Interviewer: The target is a DUF3870 domain-containing protein from Fusobacteriia, with the sequence: MEKRIVYVSGYGKAHEKSAITKIYGIFALGMTVDAETDEILEVEGSLVLDITKNFLKNLLIGEKITNEKVIIDKINNLYFGASKKAFIVAYKDSLRRYREKIIY

The starting minibinder is: SMQEMAEEAIRLYEEVIRLAKRLGDEELIKHARDQIALLKRAIAQGYSAPFLATFSEGMIDMANDQIKELREEIKKEEAENGGKGKKNN

This is the structural model for those sequences.
């Protein structure tokens, strides 16, 4: 592998409410990954509060990005924000891009 | 570039606002303004360029979908008004 440390990102949308048209919120997720071990080394999320940033880091850093069941279970069981569904979709989009080598 | 994608996202959401005003969709107007503000806040907080590009990509995708829906709704309203006008004249 020519590059060991890679960056991958994805986004998800969640339906919020509609009056005339559908309205969606966005969750964007970025991860630095060791491409030899699949280990998540760094993470960024679209949530802006410092506490939320640290929570996101504690949730994902050290996990293998390919370990989908574990990561989704952690999000479902530990993240109770309104953006939970969008977070899961953003993670899945990131994983798909990682497997497809849509990486930086 | 991230900057080009962010500028495109903002321009598209400004178009969403313009179309939403024609329909009187106040909730969508507020949402679109909030999306622009959130992107600008993320830039000011120093998020990485690849991350901001991904967030902007998501905004562009959603804005294009929203513009399509808004234009369809505006066209529907114009057809209903035009049909009523023809029948009454």
């Amino acid at each position: 592998m020519e590059k060991r440390i890679v960056y991958v990102s994805g986004y998800g949308k969640a339906h919020e409410k509609s009056a005339i048209t559908k309205i969606y919120g966005i969750f964007a997720l970025g991860m630095t990954v060791d491409a030899e071990t699949d280990e998540i080394l760094e993470v960024e999320g679209s949530l802006v509060l410092d506490i939320t940033k640290n929570f996101l880091k504690n949730l994902l850093i050290g996990e293998k990005i390919t370990n989908e069941k574990v990561i989704i279970d952690k999000i479902n069981n530990l993240y109770f924000g309104a953006s939970k569904k969008a977070f899961i979709v953003a993670y899945k989009d990131s994983l798909r891009r990682y497997r497809e080598k849509i990486i930086y | 570039s991230m900057q080009e994608m962010a500028e495109e996202a903002i321009r598209l959401y400004e178009e969403v606002i313009r179309l939403a005003k024609r329909l009187g969709d106040e909730e969508l107007i507020k949402h679109a303004r909030d999306q622009i503000a959130l992107l600008k806040r993320a830039i000011a907080q120093g998020y990485s360029a690849p991350f901001l590009a991904t967030f902007s990509e998501g905004m562009i995708d959603m804005a294009n979908d929203q513009i399509k829906e808004l234009r369809e709704e505006i066209k529907k309203e114009e057809a209903e008004n035009g049909g009523k006008g023809k029948k009454n004249n």

Designer: All the structures and binding effects we discuss are predicted by computation, not measured.

Interviewer: What happens when binder Phe51 changes to His?

Designer: Phe51, in helix 3, lies against target Ala28, Leu29, Glu44, Gly45 and Ser46. The change is predicted to weaken binding, so Phe stays. No reliable bound structure emerges, but a smaller, more polar ring probably covers this patch less well.

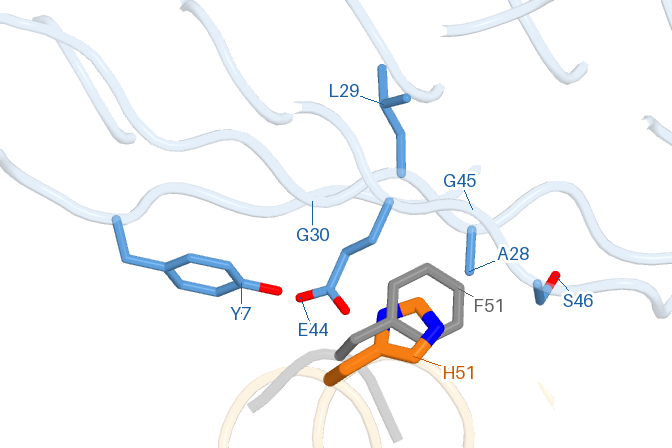
Phe51 to His near target Ala28, Leu29 and Glu44, with the old side chain gray, the new one orange and target residues blue. These views use one predicted model apiece and draw its polar contacts as dashes; the discussion ignores those that don't recur across predictions.

Interviewer: And Gly58 to Ala, in the same helix?

Designer: Gly58 only grazes target Tyr11 and Ile26. The mutant ranks about level and is not kept. The added methyl group rests on target Tyr11, and binder Leu38 and Asp61 gain packing, apparently to little effect.

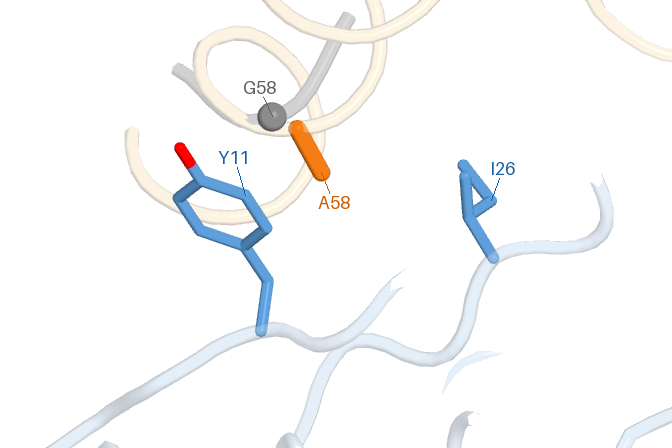
Gly58 to Ala beside target Tyr11 and Ile26.

Interviewer: What about Thr54 to Ser?

Designer: Thr54, also in helix 3, hydrogen-bonds to target Ser9 and lies along that strand from Ser9 to Tyr11. Predicted affinity is lower, so Thr remains. The mutant's placement is uncertain, but since Ser retains a hydroxyl, the missing methyl group likely matters for packing.

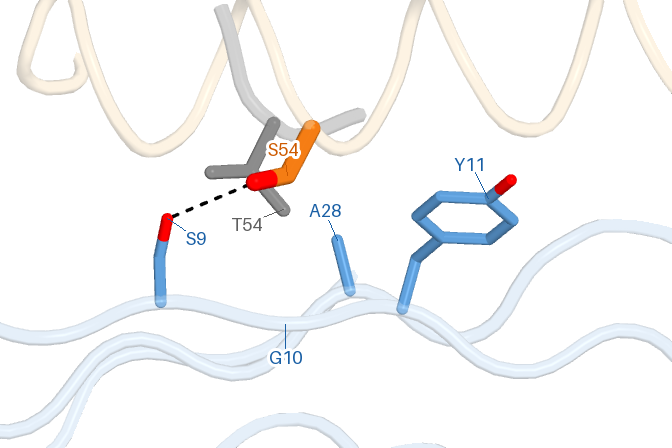
Thr54 to Ser against target Ser9, Gly10 and Tyr11.

Interviewer: How does Tyr47 to Gln fare?

Designer: From the loop before helix 3, Tyr47 hydrogen-bonds to the backbone of target Leu47. The change is predicted to be neutral and is set aside. Gln merely brushes target Glu44 and Gly45. New hydrogen bonds from binder Asp25 and Ser48 may offset the lost bond and some lost packing elsewhere.

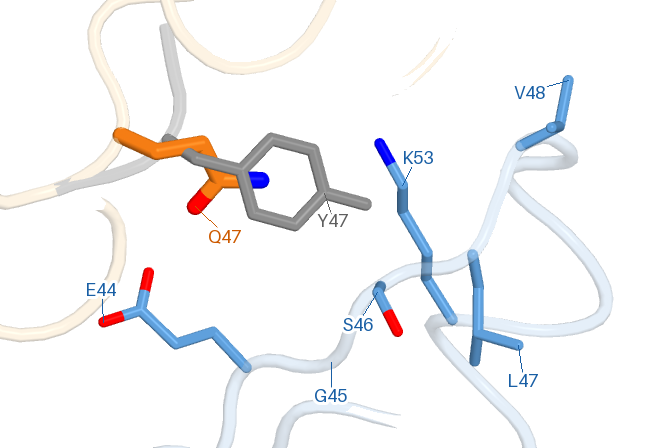
Tyr47 to Gln near target Glu44, Gly45 and Leu47.

Interviewer: Over in helix 1, what does Leu23 to Phe do?

Designer: Leu23 touches Ile20 in a target loop. The mutant ranks lower, and Leu stays. There is no dependable model of the complex, though the rigid ring may fit poorly where a branched aliphatic side chain sits.

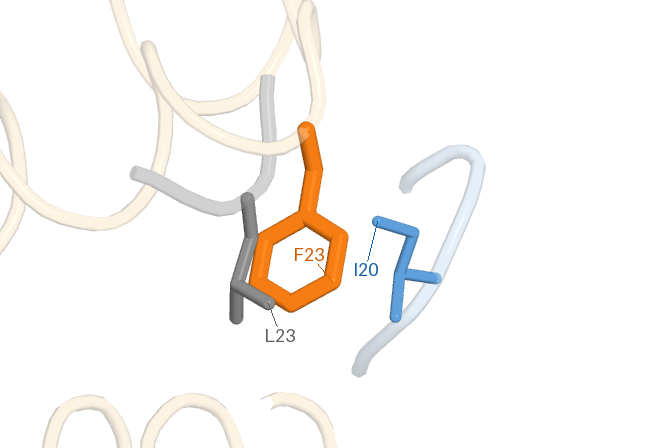
Leu23 to Phe beside target Ile20.

Interviewer: Suppose Phe51 changes to Thr?

Designer: That removes the ring spanning the target strands around Ala28 and Gly45. It is predicted to be strongly deleterious and is dropped. The binding geometry is unresolved, but alongside the His result, this suggests the patch needs a broad hydrophobic surface.

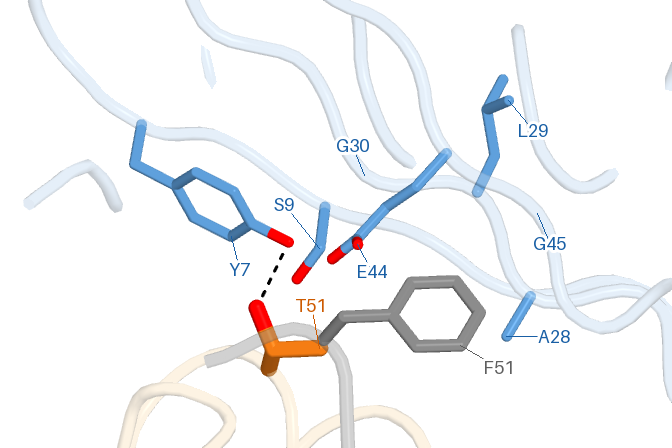
Phe51 to Thr near target Ala28, Leu29 and Gly45.

Interviewer: And Gly58 to Gln?

Designer: Gly58 faces target Tyr11 and Ile26 with hardly any contact. Predicted affinity is far lower, so Gly remains. The mutant cannot be placed with confidence. My inference is that the gap admits Ala's methyl group but not a long polar side chain.

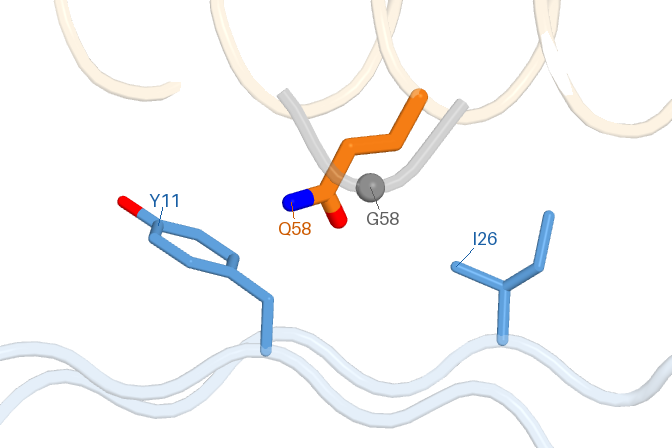
Gly58 to Gln beside target Tyr11 and Ile26.

Interviewer: A helical turn along, what about Met62 to Val?

Designer: Met62 sits among target Lys13, Tyr24 and Ile26. The change is predicted to strengthen binding greatly, and this mutant becomes the working design. Val touches the same residues, while binder Asp61 and Gln66 gain packing against target Lys13 and Tyr24, respectively, and binder Glu69 hydrogen-bonds to the backbone of target Lys22. The compact side chain may let the helix settle closer, with less flexibility to lose on binding.

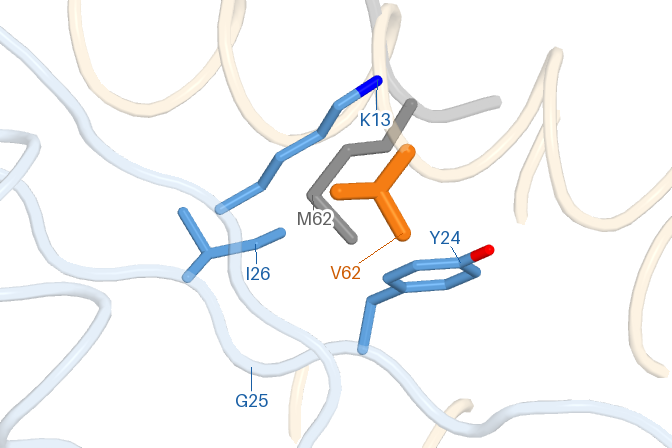
Met62 to Val among target Lys13, Tyr24 and Ile26.

Interviewer: How does Asp25 to Ile compare with that working design?

Designer: Asp25, in the loop after helix 1, touches target Ile20 and hydrogen-bonds to its backbone. The mutant ranks lower and is not kept. Ile meets target Thr21 instead, and binder Leu23, Glu27 and Glu69 lose contacts. The Asp hydrogen bond probably helps align this region.

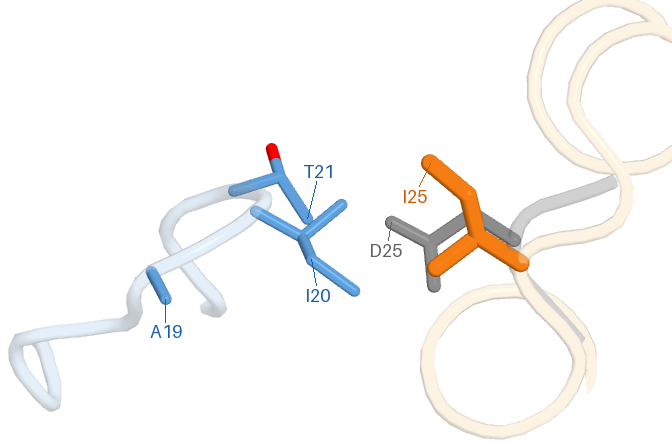
Asp25 to Ile near target Ala19, Ile20 and Thr21.

Interviewer: What comes of Tyr47 to His?

Designer: In the working design, Tyr47 leans on target Glu44. His is predicted to be beneficial and is carried forward. It hydrogen-bonds to target Glu44 and Lys53, and binder Gln45 and Ser48 gain hydrogen bonds nearby. A small ring that can both donate and accept seems to suit this charged patch.

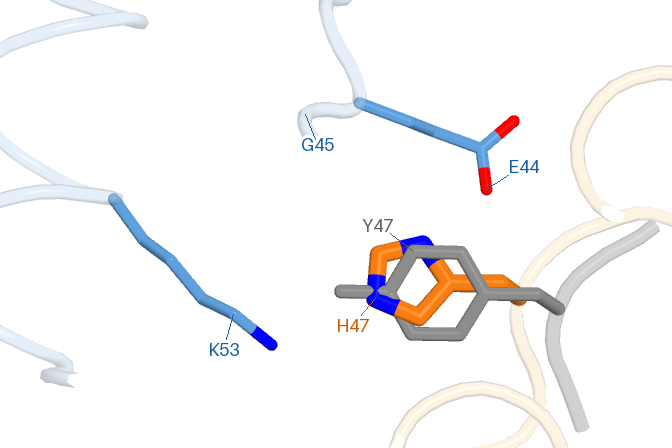
Tyr47 to His near target Glu44 and Lys53.

Interviewer: And Asp25 to Leu?

Designer: Asp25 still holds the backbone of target Ile20. Leu is predicted to weaken binding, so Asp stays. Leu contacts target Ile20 and Thr21, but binder Leu23 and Glu69 again lose contacts. Both hydrophobic replacements suggest that packing cannot substitute for the hydrogen bond.

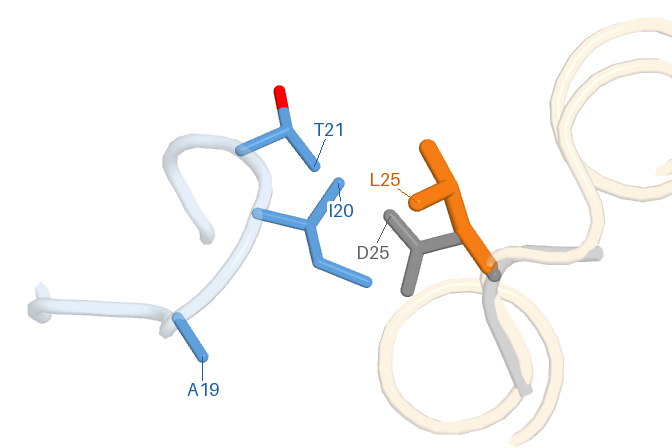
Asp25 to Leu beside target Ile20 and Thr21.

Interviewer: What does Gln66 to Phe do in helix 3?

Designer: Gln66 hydrogen-bonds to target Thr21 and the backbone of target Lys22. Predicted affinity is lower, and Gln is retained. The ring lies against target Ile23 and Tyr24, which probably fails to repay the loss of a polar partner for that loop.

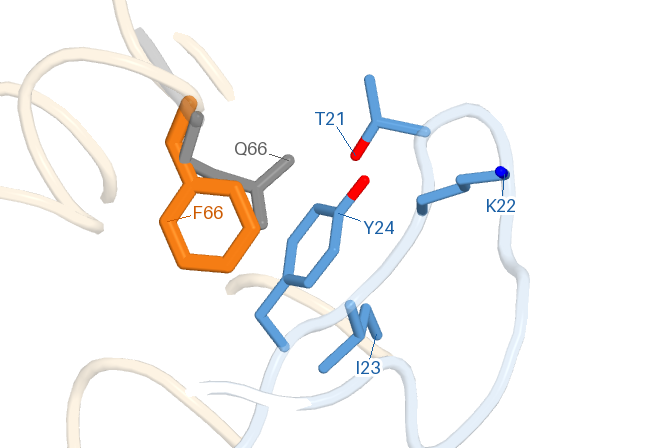
Gln66 to Phe along target Thr21, Lys22, Ile23 and Tyr24.

Interviewer: How about Ser48 to Arg?

Designer: This loop serine hydrogen-bonds to target Tyr7 and Glu44, reaching the latter through its backbone too. The mutant ranks lower and is discarded. Arg touches target Tyr7, hydrogen-bonds to target Thr32 and forms salt bridges with target Glu42 and Glu44. However, the serine's bonds disappear, as does binder His47's bond to target Lys53. Salt bridges from a long, flexible side chain may be worth less than that compact network.

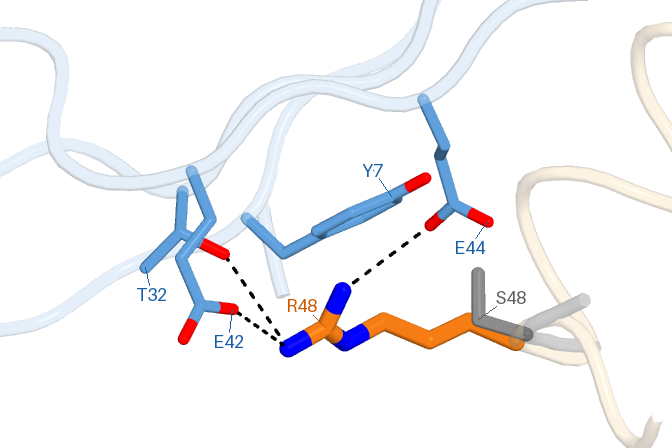
Ser48 to Arg among target Tyr7, Thr32, Glu42 and Glu44.

Interviewer: What if Glu69 changes to Asp?

Designer: Glu69, in helix 3, touches target Thr21 and hydrogen-bonds to the backbone of target Lys22. Predicted affinity is essentially unchanged, and Glu stays. The shorter Asp keeps only the packing, suggesting that this hydrogen bond contributes little.

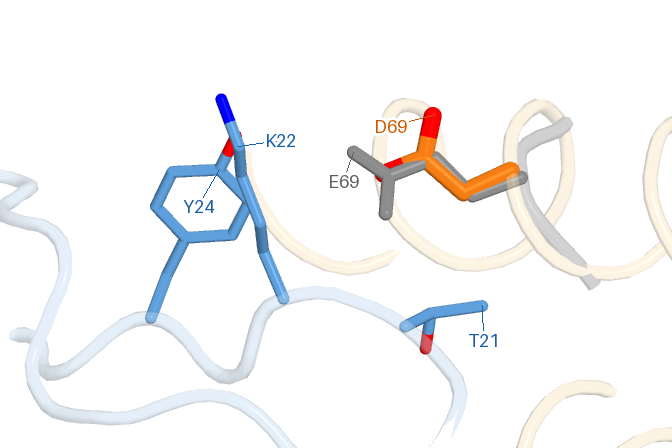
Glu69 to Asp near target Thr21 and Lys22.

Interviewer: And Arg41 to Glu, in helix 2?

Designer: Arg41 just skims target Val48. The charge reversal is predicted to be neutral and is not adopted. Glu makes no lasting target contact, so the position looks peripheral. Binder His47 also lets go of target Lys53 without evident cost.

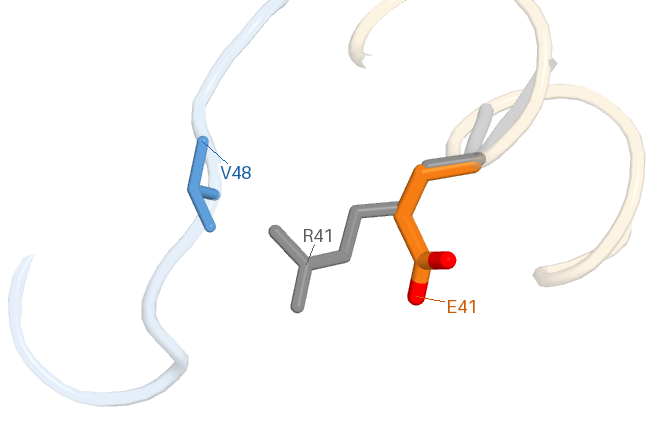
Arg41 to Glu near target Val48.

Interviewer: What happens with Phe55 to Trp?

Designer: Phe55, in helix 3, nestles against target Ile26, Ala28 and Ser46. The mutant ranks far lower, so Phe remains. Trp has the same partners, so local contacts do not explain the drop. Its bulk may shift the binder, which would fit binder Leu23 and Asp25 losing interactions with target Ile20.

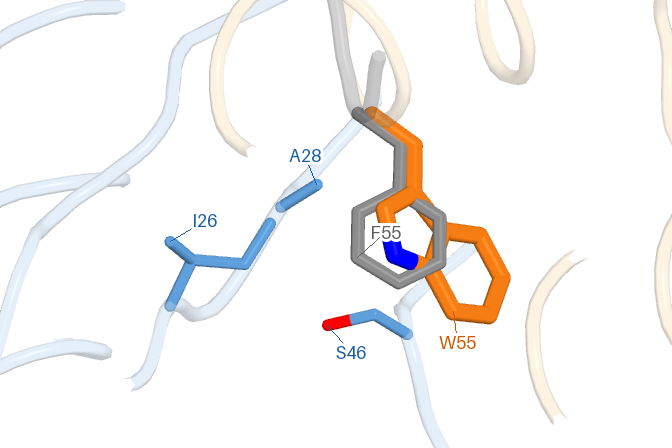
Phe55 to Trp against target Ile26, Ala28 and Ser46.

Interviewer: And Ser48 to Asp?

Designer: Ser48 links target Tyr7 and Glu44 through hydrogen bonds. Asp is predicted to weaken binding sharply and is rejected. It loses those bonds and puts a negative charge beside target Glu44, so repulsion likely compounds the loss also seen with Arg.

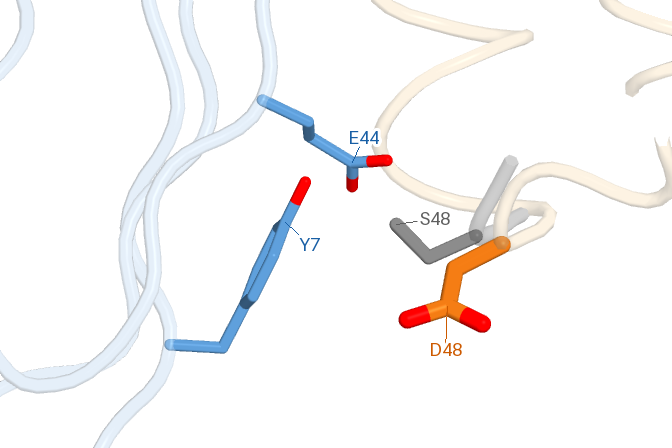
Ser48 to Asp beside target Tyr7 and Glu44.

Interviewer: How does Ala42 to Leu fare?

Designer: Ala42, in helix 2, has no consistent contact with the target. Predicted affinity is higher, and Leu joins the working design. It reaches target Ser46 while the other contacts hold, probably filling space that Ala leaves empty.

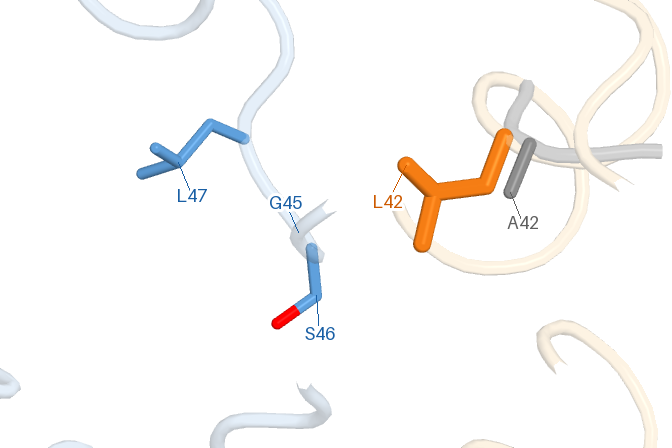
Ala42 to Leu near target Gly45, Ser46 and Leu47.

Interviewer: With Leu next door, what does Arg41 to Glu do?

Designer: Arg41 now rests against target Val48. The mutant ranks about the same, so Arg stays. Glu keeps that contact, presumably through its methylene groups, and binder His47 again loses its bond to target Lys53. Charge seems unimportant here.

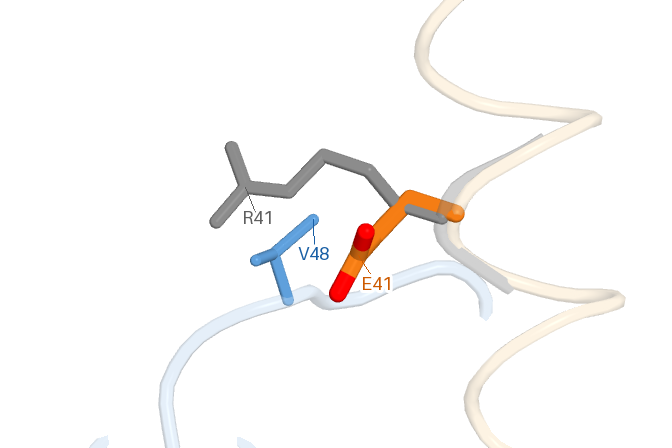
Arg41 to Glu beside target Val48.

Interviewer: Which design is best overall?

Designer: The one combining Met62 to Val, Tyr47 to His and Ala42 to Leu. It ranks far higher than the start, and its interface is modelled with confidence. Its sequence is: SMQEMAEEAIRLYEEVIRLAKRLGDEELIKHARDQIALLKRLIAQGHSAPFLATFSEGMIDVANDQIKELREEIKKEEAENGGKGKKNN

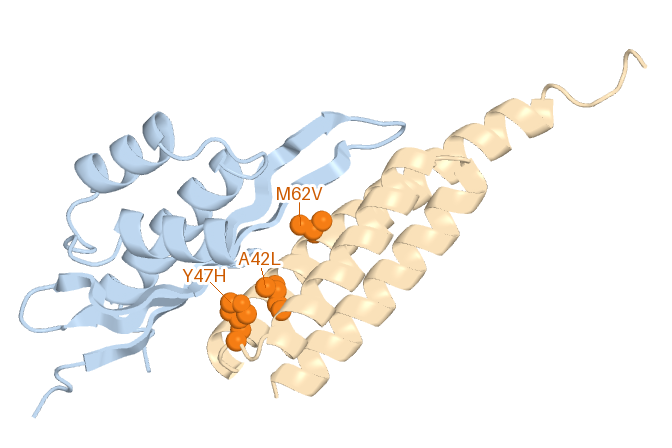
The final complex, with the target pale blue, the binder pale orange and the changed side chains Leu42, His47 and Val62 as orange spheres.

Interviewer: So what does this target want from a binder?

Designer: The predictions favor a closely fitted helix 3 against the target's strands. On the binder, that means Phe at 51 and 55, Thr at 54 with both its hydroxyl and methyl, Gly or Ala at 58, and compact Val at 62. Leu at 42 extends the packing from helix 2.

Around that core, they favor hydrogen bonding: binder His47 and Ser48 facing target Glu44, and binder Asp25 and Gln66 facing target Ile20 through Lys22, with Leu23 of the binder packing alongside. Binder positions 41 and 69 tolerate the changes tried.

They disfavor smaller polar residues at 51, a long side chain at 58, extra bulk at 23 or 55, and hydrophobic replacements at 25 or 66. At 48, they prefer small, neutral Ser to either charge, and especially to an acid beside target Glu44.